Scientist: An arginine on one of the target's helices sits amid the antibody's loops, with acidic residues and hydrophobic side chains nearby. The target is a glutaredoxin domain-containing protein from Ranunculales, possibly just one domain of it.

Its sequence is: MKCPPGGENSVVIYTTTLRGIRKTFEECNVVRSVIESHDIRVIERDISMDSGYREELRLLMGKKEVRLPLVFVKGRLIGGSDEVVKLEEEGKLDTLFVDIPNSVALFAVNQHNLILLTF

The starting antibody Fv, numbered sequentially along each chain, is: VH: EVQLLESGGGVVQPGGSLRLSCAASGFTFSKYSMNWVRQAPGRGLEWVSAIAGTGDRTYYADSVKGRFTISRDNSKNTLYLQMNSLRAEDTAVYYCAKKNNGYDDGDSDEYGLYWGQGTLVTVSS VL: DIVMTQSPLSLPVTPGEPASISCRSSQSLLFSDGVNYLDWYLQKPGQSPQLLIYLASNRASGVPDRFSGSGSGTDFTLKISRVEAEDVGVYYCMQSLGSKATFGQGTRLEIK

A model of the two together, with the target as the first chain:
């Protein structure tokens, strides 16, 4: 089972900011919002900003046809927006996040400003 | 307005080295992936290398891997290409290109490459 | 690597007539986000390439309405509804799906 690089102790989400696919864009915003509410270490990889993230994701998924957003928790694929929302509604998302370090609010304001925040 | 100004081209012998620079302005440099694309005289376009906005991820065409190193200095808004072990087939105009990502500091949501003017590298004995 | 194949490689056109350029990829360019990562560039004589069409079908800023792009997966088409003298140059398709981009061979459009 392949793990996103550097994602062994975190949540890694693969998202897009391309607005041309409205449903995908909106689902990425939902996943981001739900995951951020849990105050844990999250690594977001926007596939529109770096084509290498598209390559990375293809290698992780192999021949599976899955759509963005995609969420990995400690290297395990959880799924997309529907799966994340269901787990949140069932109160099970916290269980998956056990032992993941708390967030340091590194990306509290992500408006395409690349500000390095040291906490 | 976006500007990309390449420099550092010239004539060099096979096996030699050359460093290209691209001075960027008119956009938040560290936000965007940057690329080098080359065009041999009378030939088509060949993608050479790309680097992520933060500089931590780099990608190379197989034809240059191990010989060329892409880098950037975000404090100077400058992209670089270090070219070592140059060969005759590396002779080309080298273009610096900004990768638009569908989200722009202006009102454009374009995706794709915005190109500089190019700098000529000639590798000949 | 994803191989991009253009046809025709040379395209003489009478002014005012339509033109069509084909681009095929060796792998699907449709990614899991629903987007085809295929762009078109025009290189006019003596100039740097300039973006015409991005993500298969979207016109770049300042590109006239007579240019349009279509296609999905492995087959893509650039159309010019009515060729003008300023359209002379070499047209390239480019894929940027994964970590390594590749270009088609180019299609040289000339006025005959």
């Amino acid at each position: 089972m392949k793990c996103p690089p550097g994602g062994e102790n975190s949540v890694v989400i693969y998202t897009t900011t391309l607005r041309g696919i409205r449903k995908t864009f909106e689902e990425c915003n939902v996943v981001r919002s739900v995951i951020e509410s849990h105050d844990i270490r999250v690594i977001e990889r926007d596939i529109s900003m770096d084509s290498g993230y598209r390559e990375e994701l293809r290698l992780l998924m192999g021949k599976k046809e899955v759509r963005l957003p995609l969420v990995f928790v400690k290297g395990r694929l959880i799924g997309g927006s529907d799966e994340v929302v269901k787990l949140e509604e069932e109160g099970k998302l916290d269980t998956l996040f056990v032992d993941i370090p708390n967030s340091v609010a590194l990306f509290a304001v992500n408006q395409h400003n690349l500000i390095l925040l040291t906490f | 307005e976006v500007q990309l100004l390449e420099s550092g081209g010239g004539v060099v012998q096979p096996g030699g080295s050359l460093r290209l620079s691209c001075a960027a302005s008119g956009f938040t440099f560290s936000k965007y992936s940057m690329n080098w694309v080359r065009q041999a005289p009378g030939r088509g376009l060949e993608w050479v290398s790309a680097i992520a906005g933060t500089g931590d991820r780099t990608y190379y065409a197989d034809s240059v891997k191990g010989r060329f190193t892409i880098s950037r200095d975000n404090s100077k808004n400058t992209l670089y290409l270090q070219m070592n072990s140059l060969r005759a087939e590396d002779t080309a105009v080298y273009y610096c290109a900004k990768k638009n990502n569908g989200y722009d500091d202006g009102d454009s949501d374009e995706y794709g490459l915005y190109w500089g003017q190019g700098t000529l590298v000639t590798v000949s004995s | 690597d994803i191989v991009m194949t253009q046809s025709p490689l040379s395209l003489p056109v009478t002014p005012g007539e339509p033109a069509s350029i084909s681009c095929r990829s060796s792998q699907s360019l449709l990614f899991s986000d629903g987007v085809n990562y295929l762009d078109w560039y025009l290189q006019k004589p003596g100039q740097s390439p300039q973006l015409l069409i991005y993500l298969a079908s979207n016109r770049a800023s300042g590109v006239p309405d007579r240019f349009s792009g279509s296609g999905s997966g492995t087959d893509f088409t650039l159309k010019i509804s009515r060729v003008e003298a300023e359209d002379v140059g070499v047209y390239y398709c480019m894929q940027s799906l994964g970590s390594k981009a590749t270009f088609g061979q180019g299609t040289r459009l000339e006025i005959k």

Colleague: That arginine is Arg54. Every structure and outcome we discuss is computed, with nothing measured. We compare each mutant with the template, meaning the best design so far.

Scientist: I only have budget for mutants that improve binding. Does heavy serine 30 to asparagine with heavy tyrosine 59 to asparagine qualify?

Colleague: Ser30, in CDR-H1, has no steady contact, while Tyr59, in CDR-H2, hydrogen-bonds to target Asp50 and rests against Gly52. The pair doesn't qualify; predicted binding falls sharply. No reliable pose emerges. Asparagine may be too short to replace the tyrosine, though either substitution could be responsible.

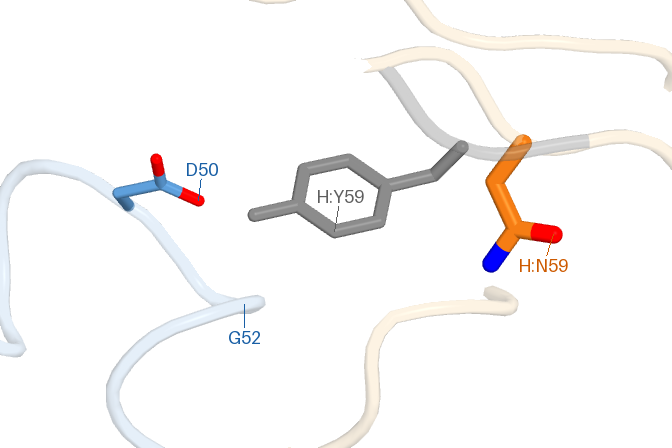
Heavy tyrosine 59 to asparagine near target Asp50 and Gly52, with the old side chain gray, the new one orange and target residues blue. In every panel, a dashed line is a polar contact in that particular model; a bond that most other predictions lack is treated as absent in the text.

Scientist: How do light tyrosine 37 to glutamine and light leucine 55 to isoleucine affect the favourability of binding?

Colleague: Both original residues lie against target Leu18, and Tyr37 also meets Arg54. Predicted favourability goes down. The complex is too uncertain to read, but losing the ring and moving the leucine's branch could loosen that packing.

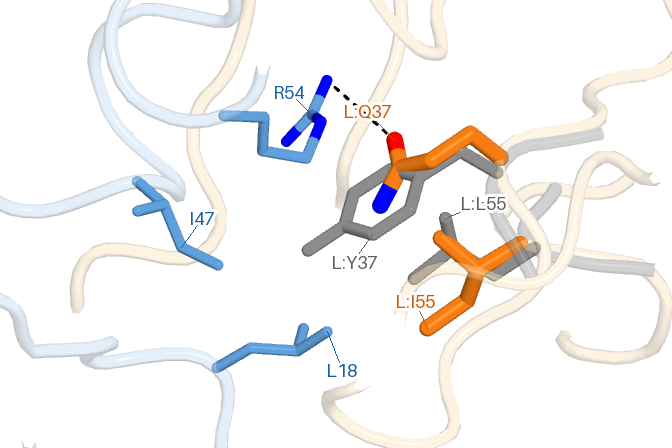
Light tyrosine 37 to glutamine and leucine 55 to isoleucine, with target Leu18, Ile47 and Arg54.

Scientist: Is the mutant with heavy arginine 57 to glutamine and heavy glycine 102 to proline a weaker or stronger partner?

Colleague: Arg57, in CDR-H2, forms salt bridges with target Asp50 and Glu56, hydrogen-bonds to the Gly52 backbone and leans on Tyr53. Gly102 only grazes Leu18. Weaker, the prediction suggests, and without a dependable pose. Neutral glutamine cannot form salt bridges, and proline may constrain CDR-H3.

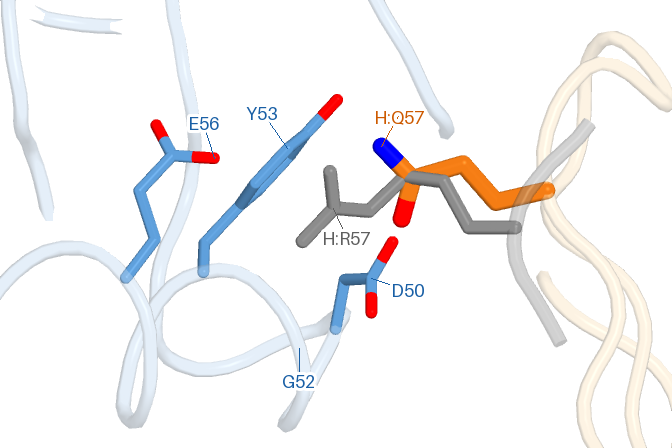
Heavy arginine 57 to glutamine, with target Asp50, Gly52, Tyr53 and Glu56.

Scientist: Does heavy asparagine 101 to leucine with light serine 99 to asparagine earn a place in my budget?

Colleague: Asn101, in CDR-H3, contacts target Met49, and Ser99, in CDR-L3, contacts Glu55. It doesn't; modelled binding drops steeply. Leucine beside methionine sounds reasonable, but with no trustworthy pose, the contacts cannot explain the loss.

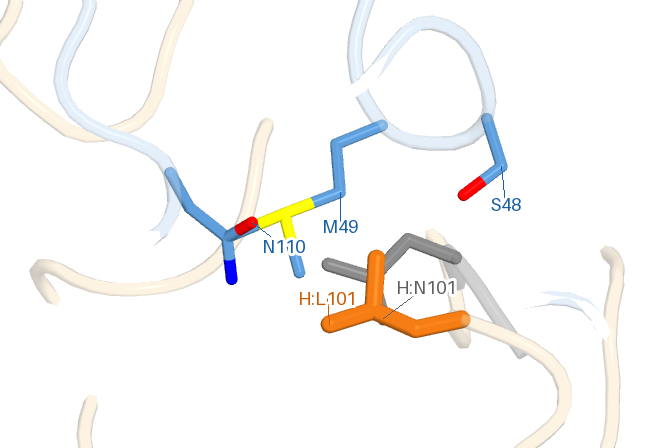
Heavy asparagine 101 to leucine, with target Ser48, Met49 and Asn110.

Scientist: What happens to favourability with light tyrosine 37 to valine and light glycine 98 to arginine?

Colleague: Tyr37 covers target Leu18 and Arg54, and the Gly98 backbone hydrogen-bonds to Ser51. Computed favourability goes far down, and the pose is unresolved. As with glutamine, the ring at 37 is gone, and a bulky arginine might also crowd CDR-L3.

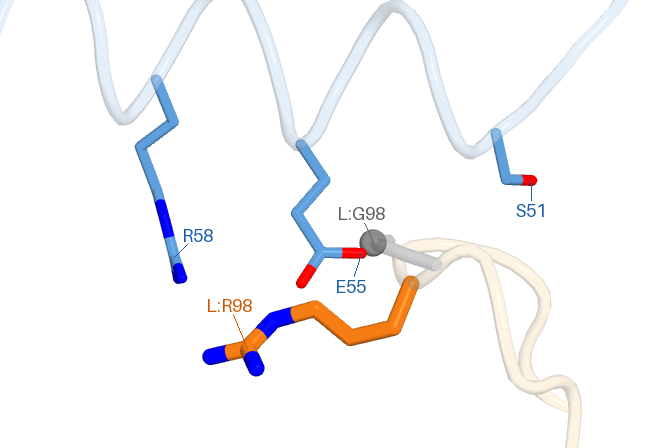
Light glycine 98 to arginine, with target Ser51, Glu55 and Arg58.

Scientist: Weaker or stronger with heavy lysine 31 to histidine and heavy serine 33 to glutamate?

Colleague: In CDR-H1, Lys31 touches target His112 and Leu114, and Ser33 brushes Met49. Apparently neither; predicted binding is about the same. His31 only skims Met49. Glu33 hydrogen-bonds to Ser51, which loses its bond to light Gly98, but it also brings negative charge near Asp50. Gains and losses may cancel.

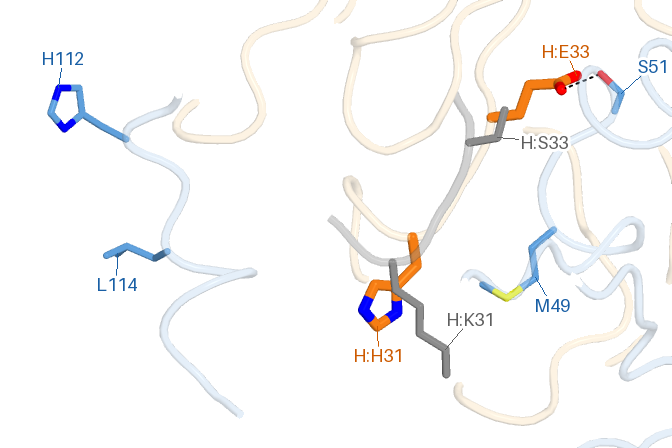
Heavy lysine 31 to histidine and serine 33 to glutamate, with target Met49, Ser51, His112 and Leu114.

Scientist: Would heavy arginine 57 to glutamine with light phenylalanine 31 to arginine qualify for the budget?

Colleague: Arg57 pairs with the target's Asp50 and Glu56. Phe31, in CDR-L1, nestles among Ile47, Arg54, Leu57 and Arg58. It wouldn't; expected binding is much poorer, with no credible pose. Besides removing the salt bridges, this probably puts positive charge into a greasy hollow already flanked by arginines.

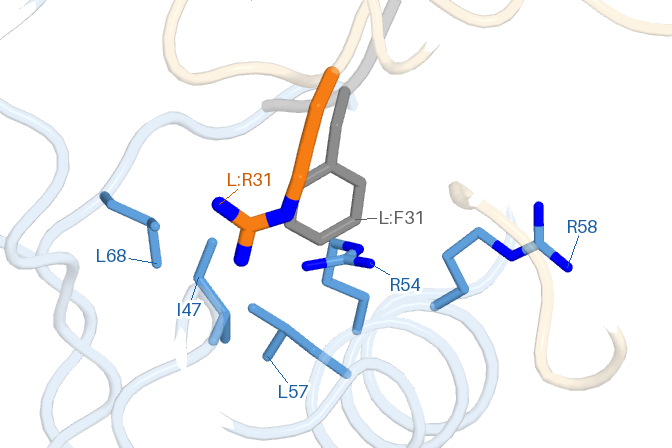
Light phenylalanine 31 to arginine, laid onto the earlier design's pose, with target Ile47, Arg54, Leu57, Arg58 and Leu68.

Scientist: How does favourability respond to heavy serine 30 to isoleucine and light valine 35 to arginine?

Colleague: Ser30 has no lasting contact, while Val35, in CDR-L1, sits against target Leu18 and Ile21. It goes down in the prediction, and the binding mode is uncertain. A long, charged side chain may suit that hydrophobic loop poorly, though the isoleucine could contribute.

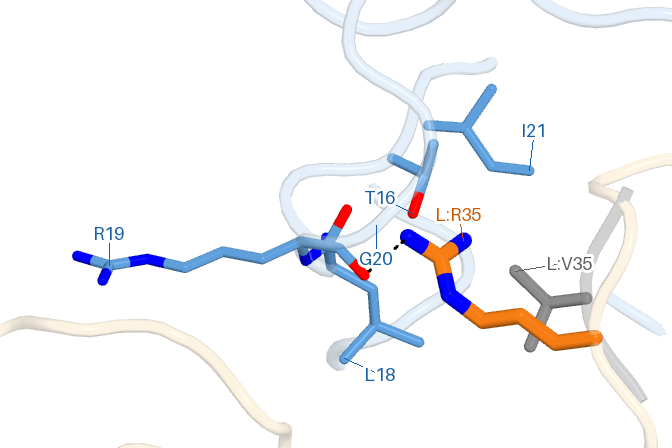
Light valine 35 to arginine, with target Thr16, Leu18, Arg19, Gly20 and Ile21.

Scientist: Do heavy serine 33 to glutamine and heavy lysine 99 to glutamine make a weaker or stronger partner?

Colleague: Ser33 brushes target Met49, and Lys99, in CDR-H3, holds a positive charge close to Arg54. Stronger, by prediction, so this becomes the template. Gln33 hydrogen-bonds to the side chain and backbone of Ser51, while light Gly98 loses its bond there. Gln99 makes no steady contact. Glutamine seems to reach Ser51 without glutamate's charge conflict, and removing the lysine may ease repulsion, but I cannot divide the credit.

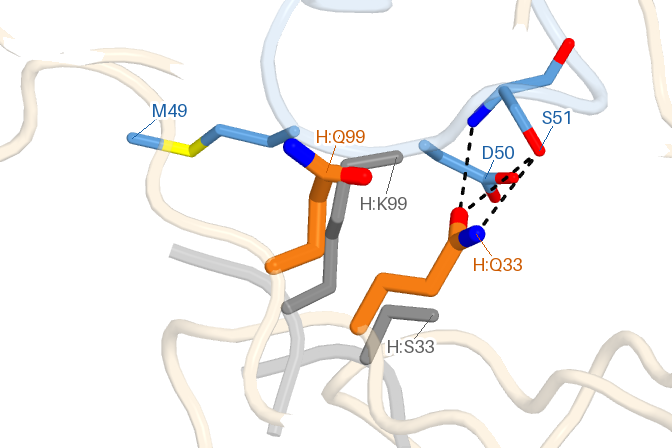
Heavy serine 33 to glutamine and lysine 99 to glutamine, with target Met49, Asp50 and Ser51.

Scientist: Is heavy arginine 57 to lysine with light serine 96 to glutamate worth my budget?

Colleague: Arg57 still bridges target Asp50 and Glu56, and Ser96, in CDR-L3, binds Arg54 through its backbone. No; predicted binding falls a long way, and no convincing pose remains. Lysine keeps the charge but lacks arginine's broad hydrogen-bonding head, and glutamate may disturb the light loop.

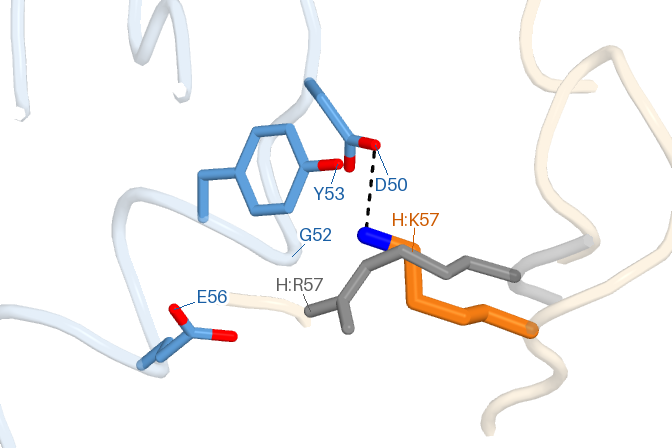
Heavy arginine 57 to lysine, with target Asp50, Gly52, Tyr53 and Glu56.

Scientist: And favourability with light tyrosine 37 to threonine and light leucine 97 to phenylalanine?

Colleague: In this template Tyr37 lies against target Arg54, while Leu97 bonds to Arg54 through its backbone and touches Arg58. Modelled favourability drops greatly, leaving the pose in doubt. Glutamine, valine and threonine at 37 all accompany losses, which suggests the ring matters, though each comes with another substitution.

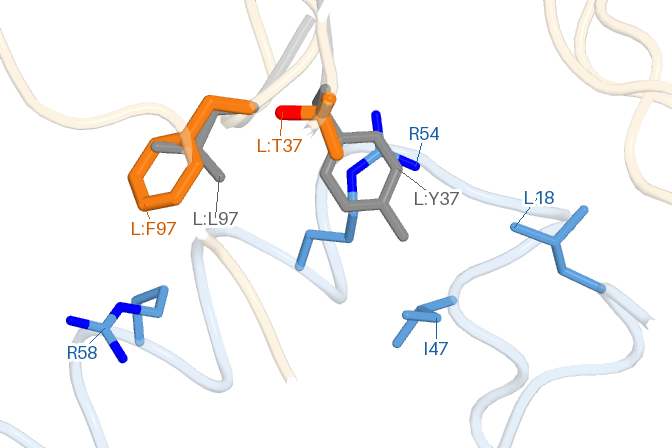
Light leucine 97 to phenylalanine and tyrosine 37 to threonine, with target Leu18, Ile47, Arg54 and Arg58.

Scientist: Is the partner weaker or stronger with heavy tyrosine 111 to phenylalanine and light glycine 34 to aspartate?

Colleague: Tyr111, in CDR-H3, rests on target Leu18 and hydrogen-bonds to Arg54. Gly34, in CDR-L1, has no steady contact. Much stronger, the prediction indicates, and both substitutions enter the template. Phe111 keeps Leu18 but gives up the hydrogen bond. Asp34 meets Ile21 and Arg67, forming a salt bridge with the latter. Light Ser32 gains bonds to the Val66 and Leu68 backbones, and the heavy Gly102 backbone bonds to Ser48. The salt bridge is a plausible cause, although neither substitution appears alone.

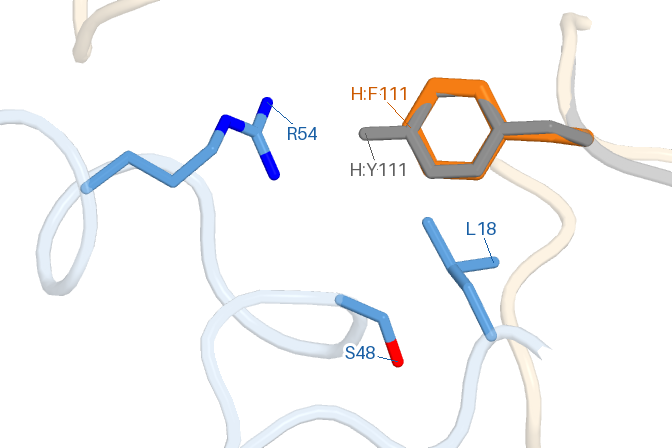
Heavy tyrosine 111 to phenylalanine, with target Leu18, Ser48 and Arg54.

Scientist: Does heavy tyrosine 103 to glycine with light phenylalanine 31 to leucine make the budget?

Colleague: Tyr103, in CDR-H3, lies on target Met49, and Phe31 fills the hollow beside Ile47. It doesn't; computed binding goes down. Gly103 merely grazes Thr17, and Leu31 keeps Arg54, Leu57 and Arg58 but misses Ile47. The backbone bonds from heavy Gly102 to Ser48 and light Leu97 to Arg54 disappear. New contacts from light Leu55 to Leu18 and light Ser99 to Glu55 apparently cannot make up for the smaller side chains.

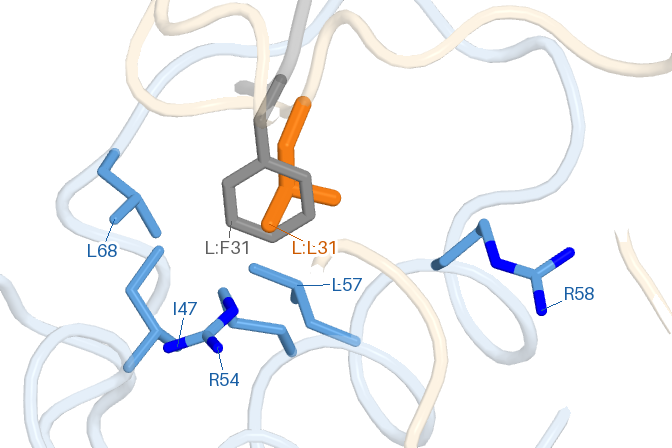
Light phenylalanine 31 to leucine, with target Ile47, Arg54, Leu57, Arg58 and Leu68.

Scientist: Which way does favourability move with heavy glycine 102 to tyrosine and light valine 35 to arginine?

Colleague: The Gly102 backbone bonds to target Ser48, and Val35 now just brushes Ile21. Far down, as predicted for the pair. Tyr102 meets Arg19, Arg35 lies on Leu18 and Ile21, and heavy Asn101 takes over bonding to Ser48. Those contacts don't explain so large a loss. Since proline at 102 and arginine at 35 feature in earlier losses, the loop may need glycine's flexibility, or the hydrophobic patch may disfavour that charge.

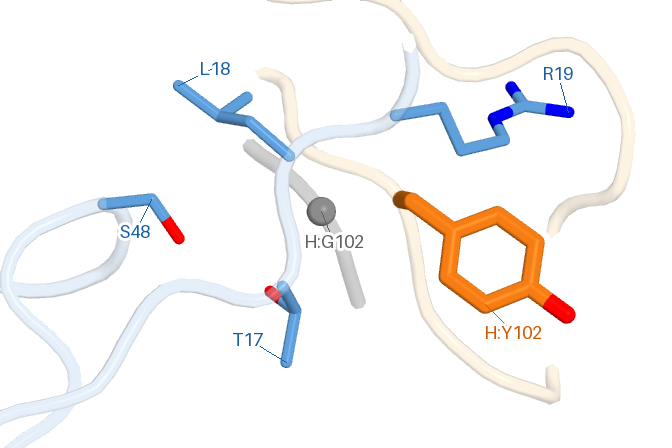
Heavy glycine 102 to tyrosine, with target Thr17, Leu18, Arg19 and Ser48.

Scientist: Weaker or stronger with heavy arginine 57 to histidine and heavy phenylalanine 111 to leucine?

Colleague: Arg57 engages target Asp50, Gly52, Tyr53 and Glu56, and Phe111 covers Leu18. Much weaker, according to the prediction. His57 hydrogen-bonds to Asp50 and touches Tyr53 but makes no salt bridge, and Leu111 loses steady contact. Both replacements probably lack reach, and histidine is mostly uncharged.

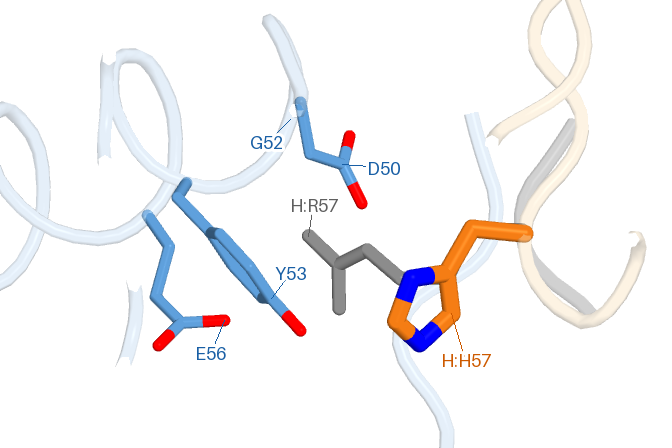
Heavy arginine 57 to histidine, with target Asp50, Gly52, Tyr53 and Glu56.

Scientist: Which design is best overall?

Colleague: The template carrying heavy serine 33 to glutamine, heavy lysine 99 to glutamine, heavy tyrosine 111 to phenylalanine and light glycine 34 to aspartate. Its interface is confidently modelled, and it is predicted to bind far better than the start.

Its sequence is: VH: EVQLLESGGGVVQPGGSLRLSCAASGFTFSKYQMNWVRQAPGRGLEWVSAIAGTGDRTYYADSVKGRFTISRDNSKNTLYLQMNSLRAEDTAVYYCAKQNNGYDDGDSDEFGLYWGQGTLVTVSS VL: DIVMTQSPLSLPVTPGEPASISCRSSQSLLFSDDVNYLDWYLQKPGQSPQLLIYLASNRASGVPDRFSGSGSGTDFTLKISRVEAEDVGVYYCMQSLGSKATFGQGTRLEIK

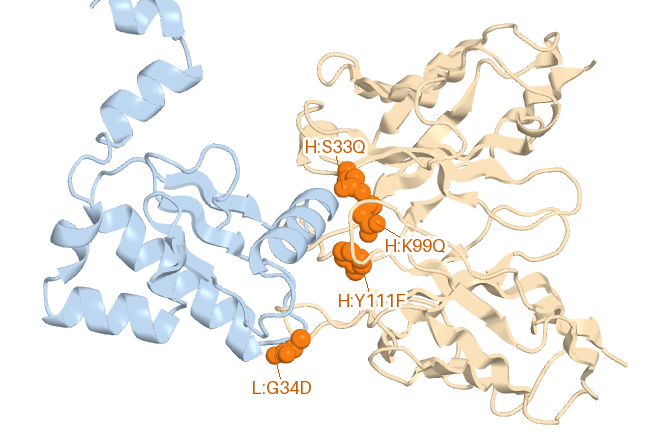
The whole final complex, with the target pale blue, the binder pale orange and side chains that differ from the start as orange spheres.

Scientist: So what does this target want from a binder?

Colleague: Since the substitutions come in pairs, each preference is an inference. The predictions favour matched charges: arginine at heavy 57 for target Asp50 and Glu56, and aspartate at light 34 for Arg67. They favour neutral glutamine at heavy 33, reaching Ser51, and at heavy 99, in place of a charge near Arg54.

They also favour aromatic rings: light Phe31 in the hollow between Ile47 and Leu57, light Tyr37 against Arg54, heavy Tyr59 at Asp50 and Gly52, heavy Tyr103 on Met49 and heavy Phe111 on Leu18. Keep heavy Gly102, light Ser96 and light Leu97, whose backbones hold Ser48 and Arg54. Avoid shrinking those rings, replacing heavy Arg57 even with lysine, or putting arginine at light 31 or 35, against the target's hydrophobic surfaces.